Refining a nanobody against general stress protein 26

The target was general stress protein 26 from Cohnella, with this sequence: MSDLEKKLTETIGKYKFGAFATVHDGQPSLRYMRVFNDGLTILLATHRDTHKVDELKANPKASLLLGLEGRIWPGEIVEVQGEVAISTDEELKSEVWKGYFEKWLDGPQDPDYVILKLAPTLILYTEKDGEQQTWRPS

The starting binder was a nanobody (VHH): EVQLVESGGGLVQPGGSLRLSCAASGFTFRDYFMSWVRQAPGKGLEWIGRISNKGRTKYNPSLQSLVTISRDNSKNTLYLQMNSLRAEDTATYYCARLDFDTGGSPYWGQGTTVTVSS

Residues are numbered sequentially along each chain, not by an antibody scheme. On the target, the site joined the mostly polar stretch from T46 to D54, a strand bearing Y32 and M33, and the region around W104 with its acidic neighbours. The binder's CDR1 lay by target H51, CDR2 faced target D49 and D106, and CDR3 reached target M33 and W104.

All structures and effects were computed, not measured by experiment. Each trial applied a few swaps to the best design so far, called the template.

Trial 1, R50F/S52N/K58L, gave a predicted loss of affinity. In the template, binder R50 had hydrogen-bonded to the backbone of target W104, S52 had bonded to target D49, and K58 had paired with target D106. The variant could not be placed reliably, so its contacts were unknown, but removing positive charges beside an acidic loop was a plausible cause.

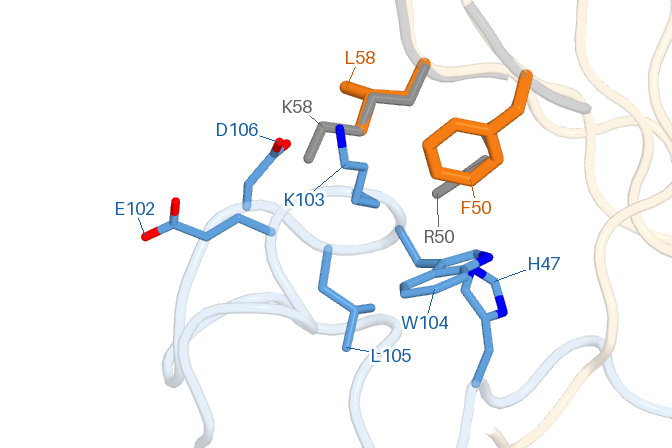
K58L and R50F laid onto the template's pose near target W104 and D106, with old side chains gray, new ones orange and target residues blue. In every panel, a dashed line is a polar contact in that particular model; some don't hold up in repeat predictions, and the text doesn't count them.

Carrying K58R/T102V/G103P in trial 2, the modelled complex appeared more stable than the template's. Binder R58 gave up the lysine's backbone hydrogen bonds but extended its salt bridges from target D106 to D110 and D112. V102 still rested on target Y32, and P103 settled against target F17 and Y100, where glycine had offered little. Either wider charge pairing or added nonpolar contact may have helped. This variant became the template.

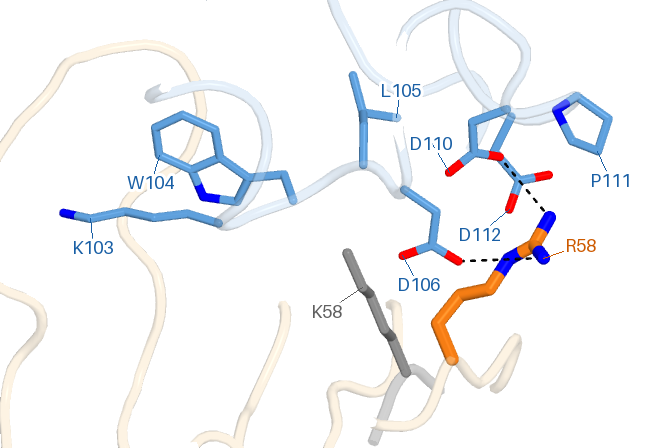
K58R with target D106, D110 and D112.

Versus the template, the R58H/F100W variant of trial 3 was predicted to be the weaker binder. Histidine, shorter and mostly uncharged, hydrogen-bonded to target D112 but lost the arginine's salt bridges. Binder W100 added contact with target L105 and a hydrogen bond to target T46, while binder D101 lost its own bond to that threonine. The new contacts apparently did not repay those surrendered.

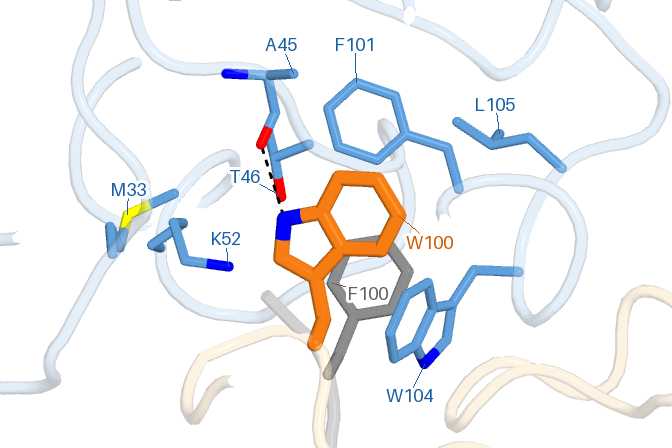
F100W with target T46, W104 and L105.

In terms of predicted binding, D99F/F100V/D101I made the trial 4 design inferior to the template. Binder D101 had held a salt bridge to target K52 and a hydrogen bond to target T46, neither of which an isoleucine side chain can supply. That may have mattered, although no dependable structure emerged to test the idea.

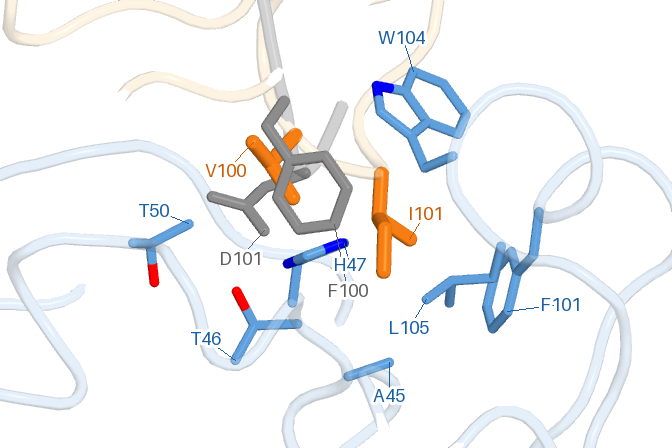
D101I and F100V with target T46, H47 and W104.

Trial 5, N53L/F100I, gave a large predicted gain in affinity. Binder N53 had only grazed the target in the template, whereas L53 lay against the ring of target H51. I100 kept the phenylalanine's contact with target W104 and let go of target T46. Aliphatic side chains may have fitted these rings better, though such modest contact changes hardly explained the size of the gain. Both swaps entered the template.

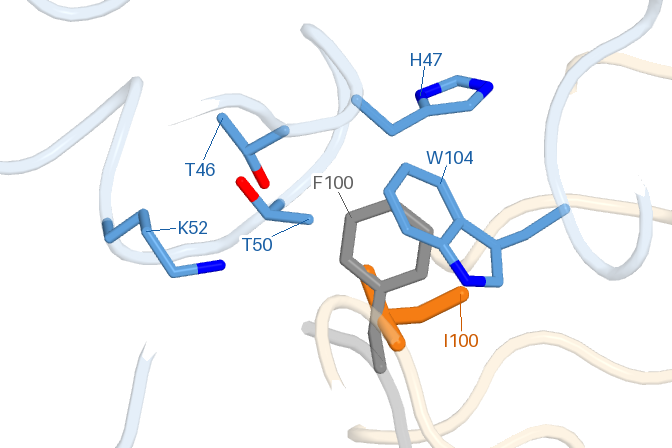
F100I with target T46, H47 and W104.

With R30S/D31S/L53S in trial 6, the modelled complex appeared far less stable than the template's. Binder S30 made no lasting contact, S31 touched target H51 without the aspartate's hydrogen bond, and S53 traded packing on that histidine for a bond to the backbone of target D49. The small serines seemed to leave target H51 poorly held.

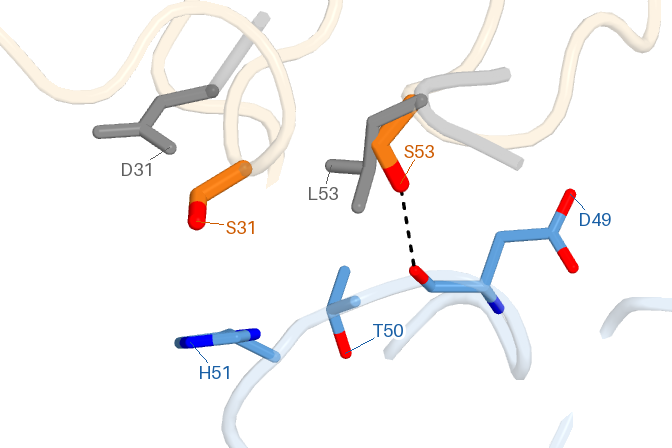
L53S and D31S with target D49, T50 and H51.

Compared with the template, D101H/V102L/P103L in trial 7 was expected to bind more weakly. Binder H101 leaned on target R31, abandoning the aspartate's links to target M33, T46 and K52. L102 made little contact, and L103 kept target F17 but lost target Y100. Binder G104 also lost its backbone hydrogen bond to target K103, suggesting that the loop sat less snugly.

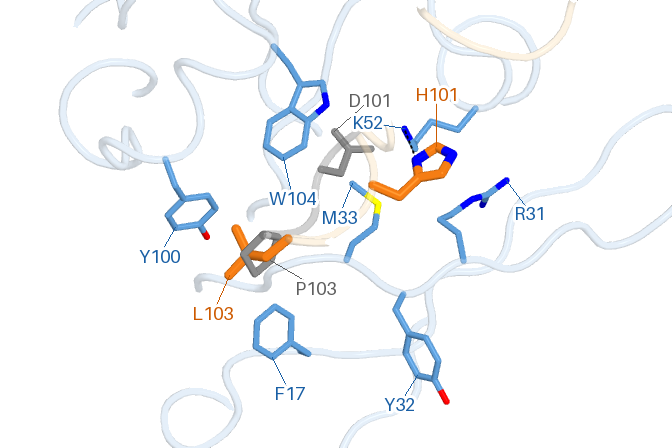
D101H and P103L with target F17, R31, K52 and Y100.

For binding the target, R58K/I100L/G104Y in trial 8 was predicted to be far inferior to the template. Binder K58 still paired with the acidic loop, and L100 still met target W104. However, Y104 lost the glycine's backbone bond to target K103, and binder R50 lost its salt bridges. A bulky ring in place of glycine may have disturbed CDR3, but no swap was tested alone.

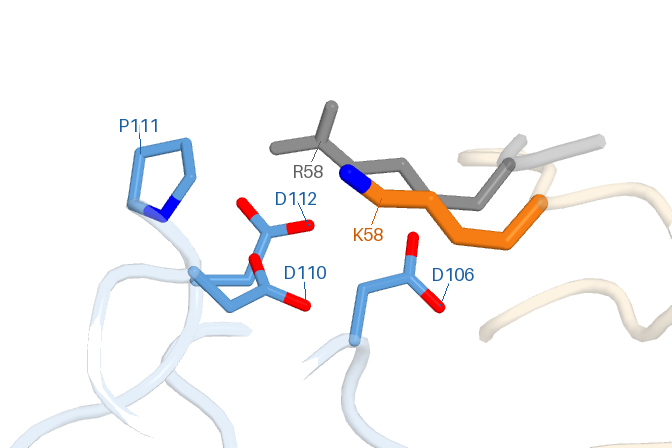
R58K with target D106, D110 and D112.

Trial 9, S52T/L53D/I100M, gave a large predicted loss of affinity. The template had set S52 against target D49, L53 against target H51 and I100 against target W104. The variant's placement was too uncertain to read new contacts. One possibility was that binder D53 brought an unwelcome negative charge near target D49 and D54.

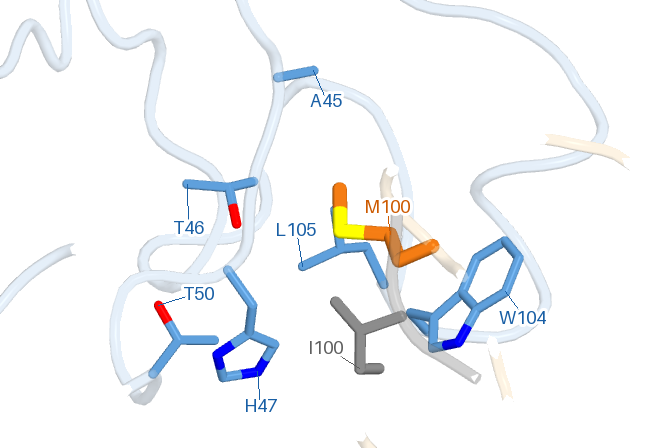
I100M with target T46, H47 and W104.

Carrying F33W/D99N in trial 10, the computed complex appeared far less stable than the template's. Binder W33 kept target H47, reached target W104 and bonded to the backbone of target D49, but no longer packed against target D49 or T50. N99, like the aspartate, hardly met the target. Binder R50 lost its hold on target L105, D106 and D110, so the larger ring may have displaced it.

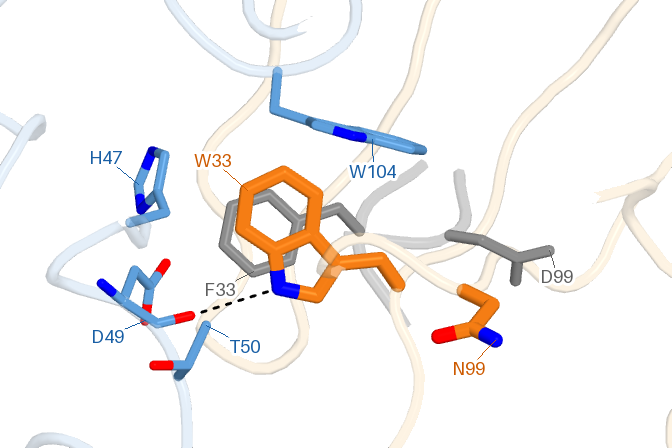
F33W and D99N with target H47, D49, T50 and W104.

Versus the template, the L53Q/K54N variant of trial 11 was predicted to be much the weaker binder. Q53 hydrogen-bonded to the backbone of target H51, and N54 to target D49. Yet the lysine's salt bridge to target D54 disappeared, as did the packing of binder R50 on target W104 and L105. New hydrogen bonds must replace bonds to water, which may be why they did not compensate.

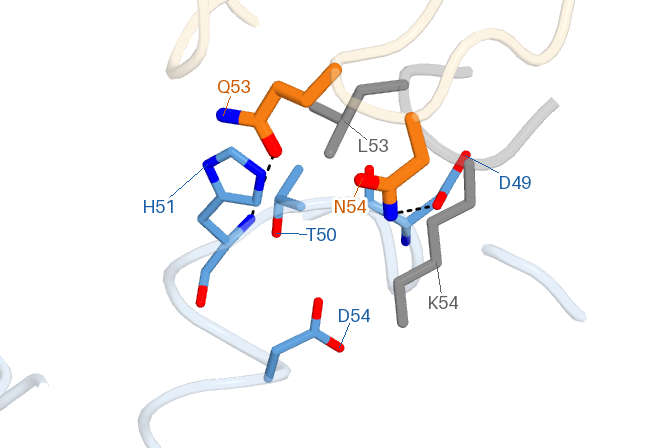
K54N and L53Q with target D49, H51 and D54.

In terms of modelled binding, R50W/K54Q/G104E left the trial 12 design far inferior to the template. Binder R50 had paired with target D106 and D110, K54 with target D54, and G104 had bonded through its backbone to target K103. No trustworthy arrangement was found, but making the binder more negative probably suited this acidic site poorly.

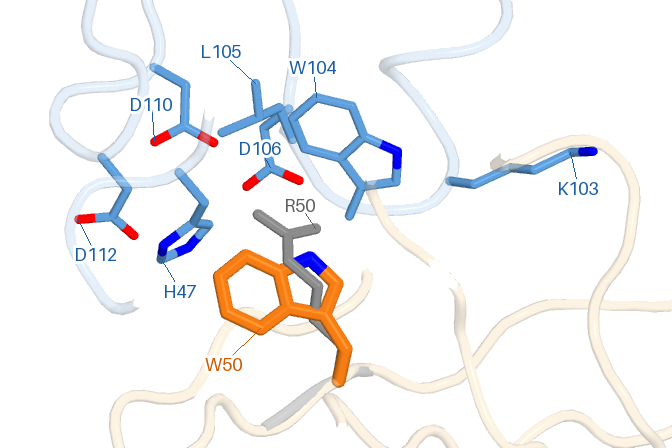
R50W laid onto the template's pose near target W104, D106 and D110.

Trial 13, R50G/I100L, gave a predicted loss of affinity. L100 stayed against target W104, whereas G50 retained none of the arginine's contacts. Binder R58 found the backbone of target E102 and K103 but released target D112. The missing arginine seemed the likelier cause, although a cost from leucine could not be excluded.

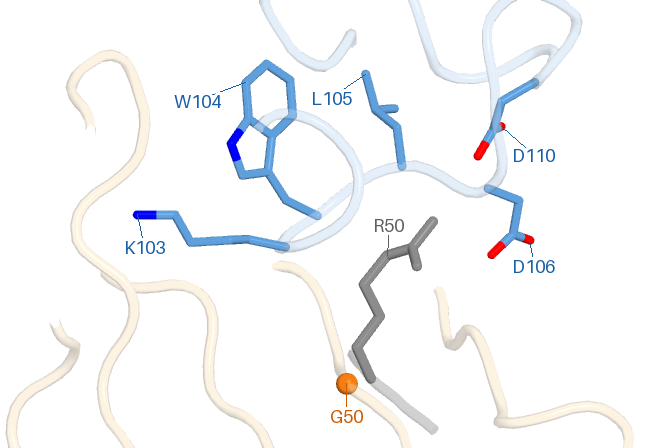
R50G with target W104, L105, D106 and D110.

With D31G/R50W in trial 14, the modelled complex appeared far less stable than the template's. Binder W50 lay against target W104 and bonded to the backbone of target K103, but could not replace the arginine's salt bridges. G31 lost the hydrogen bond to target H51. The design thus seemed to loosen at both ends of the site.

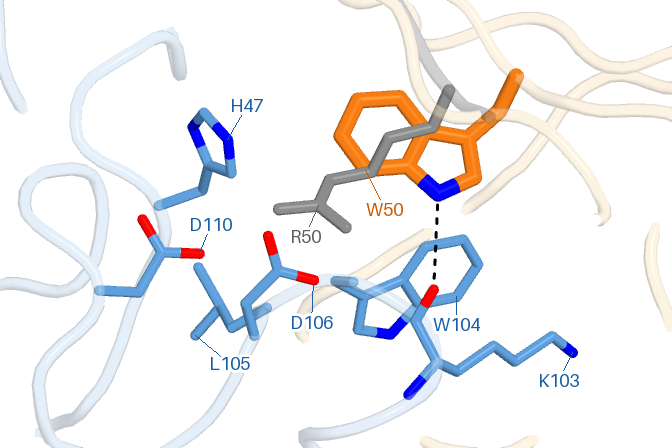
R50W with target K103, W104, D106 and D110.

Against the template, R50S/S52I/R56F in trial 15 was expected to bind far more weakly. Binder S52 and R56 had both gripped target D49, while R50 and R56 had engaged the acidic loop. The variant had no reliable bound position, plausibly because its new side chains could not balance those target charges.

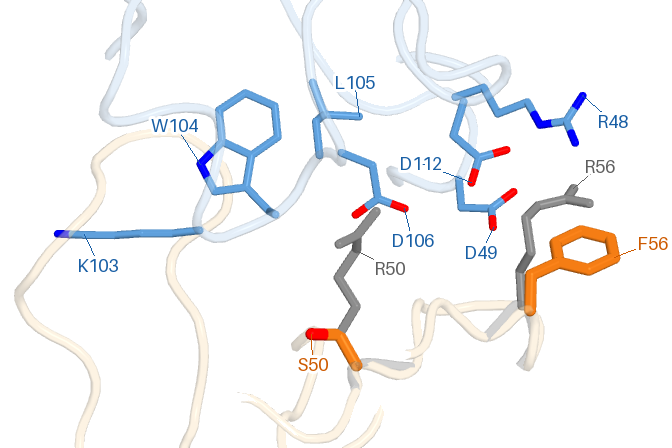
R50S and R56F laid onto the template's pose near target D49, W104, D106 and D112.

In terms of predicted binding, T57A/D99N/P106D made the trial 16 design superior to the template. Binder D106 formed a salt bridge with target K103, where proline had made no lasting contact, and binder V102 gained packing on target F17 and M33. A57 stayed clear of the target and N99 only brushed it, so the new charge pair was the most visible explanation, though unproven. The result also hinted that F33W had been the greater burden in trial 10. All three swaps entered the template.

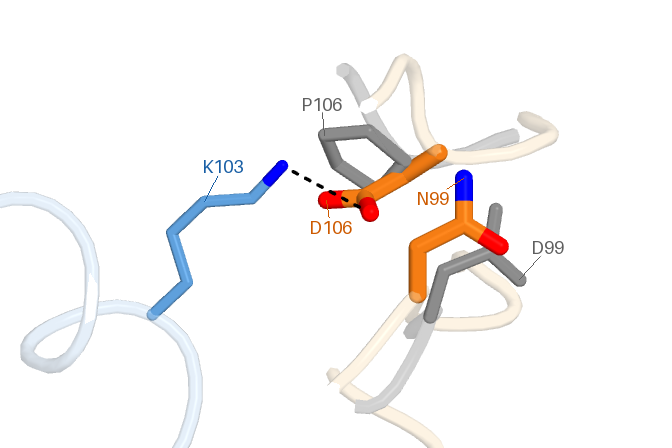
D99N and P106D with target K103.

Trial 17, D31P/L53Y/R56S, gave a large predicted loss of affinity. Binder Y53 covered target D49, T50 and H51 and hydrogen-bonded to target D54. However, P31 lost the bond to target H51, S56 lost the salt bridge to target D49, and binder R50 parted from the acidic loop. These losses apparently outweighed any relief from removing a positive charge near target R48.

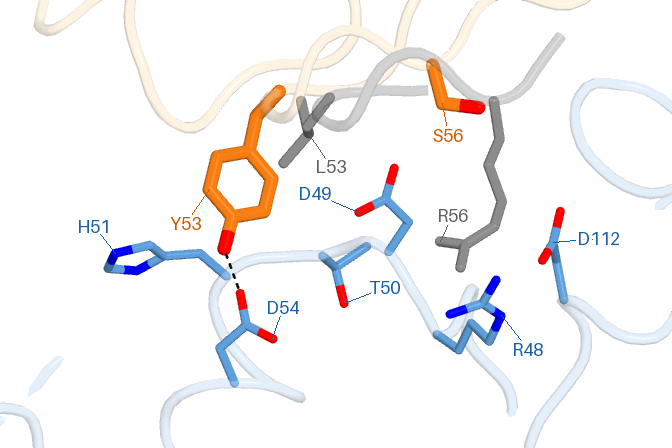
L53Y and R56S with target R48, D49, H51 and D54.

The best design came from trial 16 and carried N53L/T57A/K58R/D99N/F100I/T102V/G103P/P106D. Its interface was modelled with confidence, and it was predicted to bind far better than the start.

Its sequence was: EVQLVESGGGLVQPGGSLRLSCAASGFTFRDYFMSWVRQAPGKGLEWIGRISLKGRARYNPSLQSLVTISRDNSKNTLYLQMNSLRAEDTATYYCARLNIDVPGSDYWGQGTTVTVSS

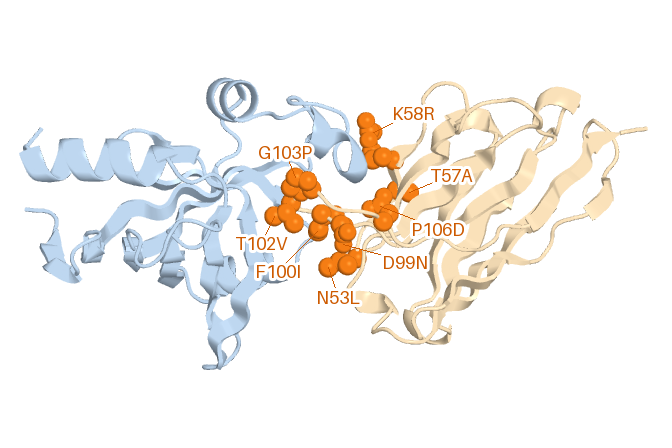
The whole final complex, with the target pale blue, the binder pale orange and side chains that differ from the start as orange spheres.

The predictions favored a positively charged CDR2 facing the target's aspartates: binder R50 at target W104, D106 and D110, K54 at target D54, R56 with the small polar S52 at target D49, and R58 beside the acidic loop. Around target H47, T50 and H51, they favored the binder's aromatic F33, aliphatic L53 and hydrogen-bonding D31.

In CDR3, they favored compact nonpolar side chains, with I100 on target W104 and V102 and P103 on the patch formed by target F17, Y32, M33 and Y100. Binder acids faced target lysines, D101 at K52 and D106 at K103, with binder G104 supplying a backbone bond.

The predictions disfavored stripping positive charge from CDR2, replacing binder D31 or D101, making position 53 polar, and putting larger rings at binder positions 33, 100 or 104. Because swaps always came in groups, each of these preferences remained an inference.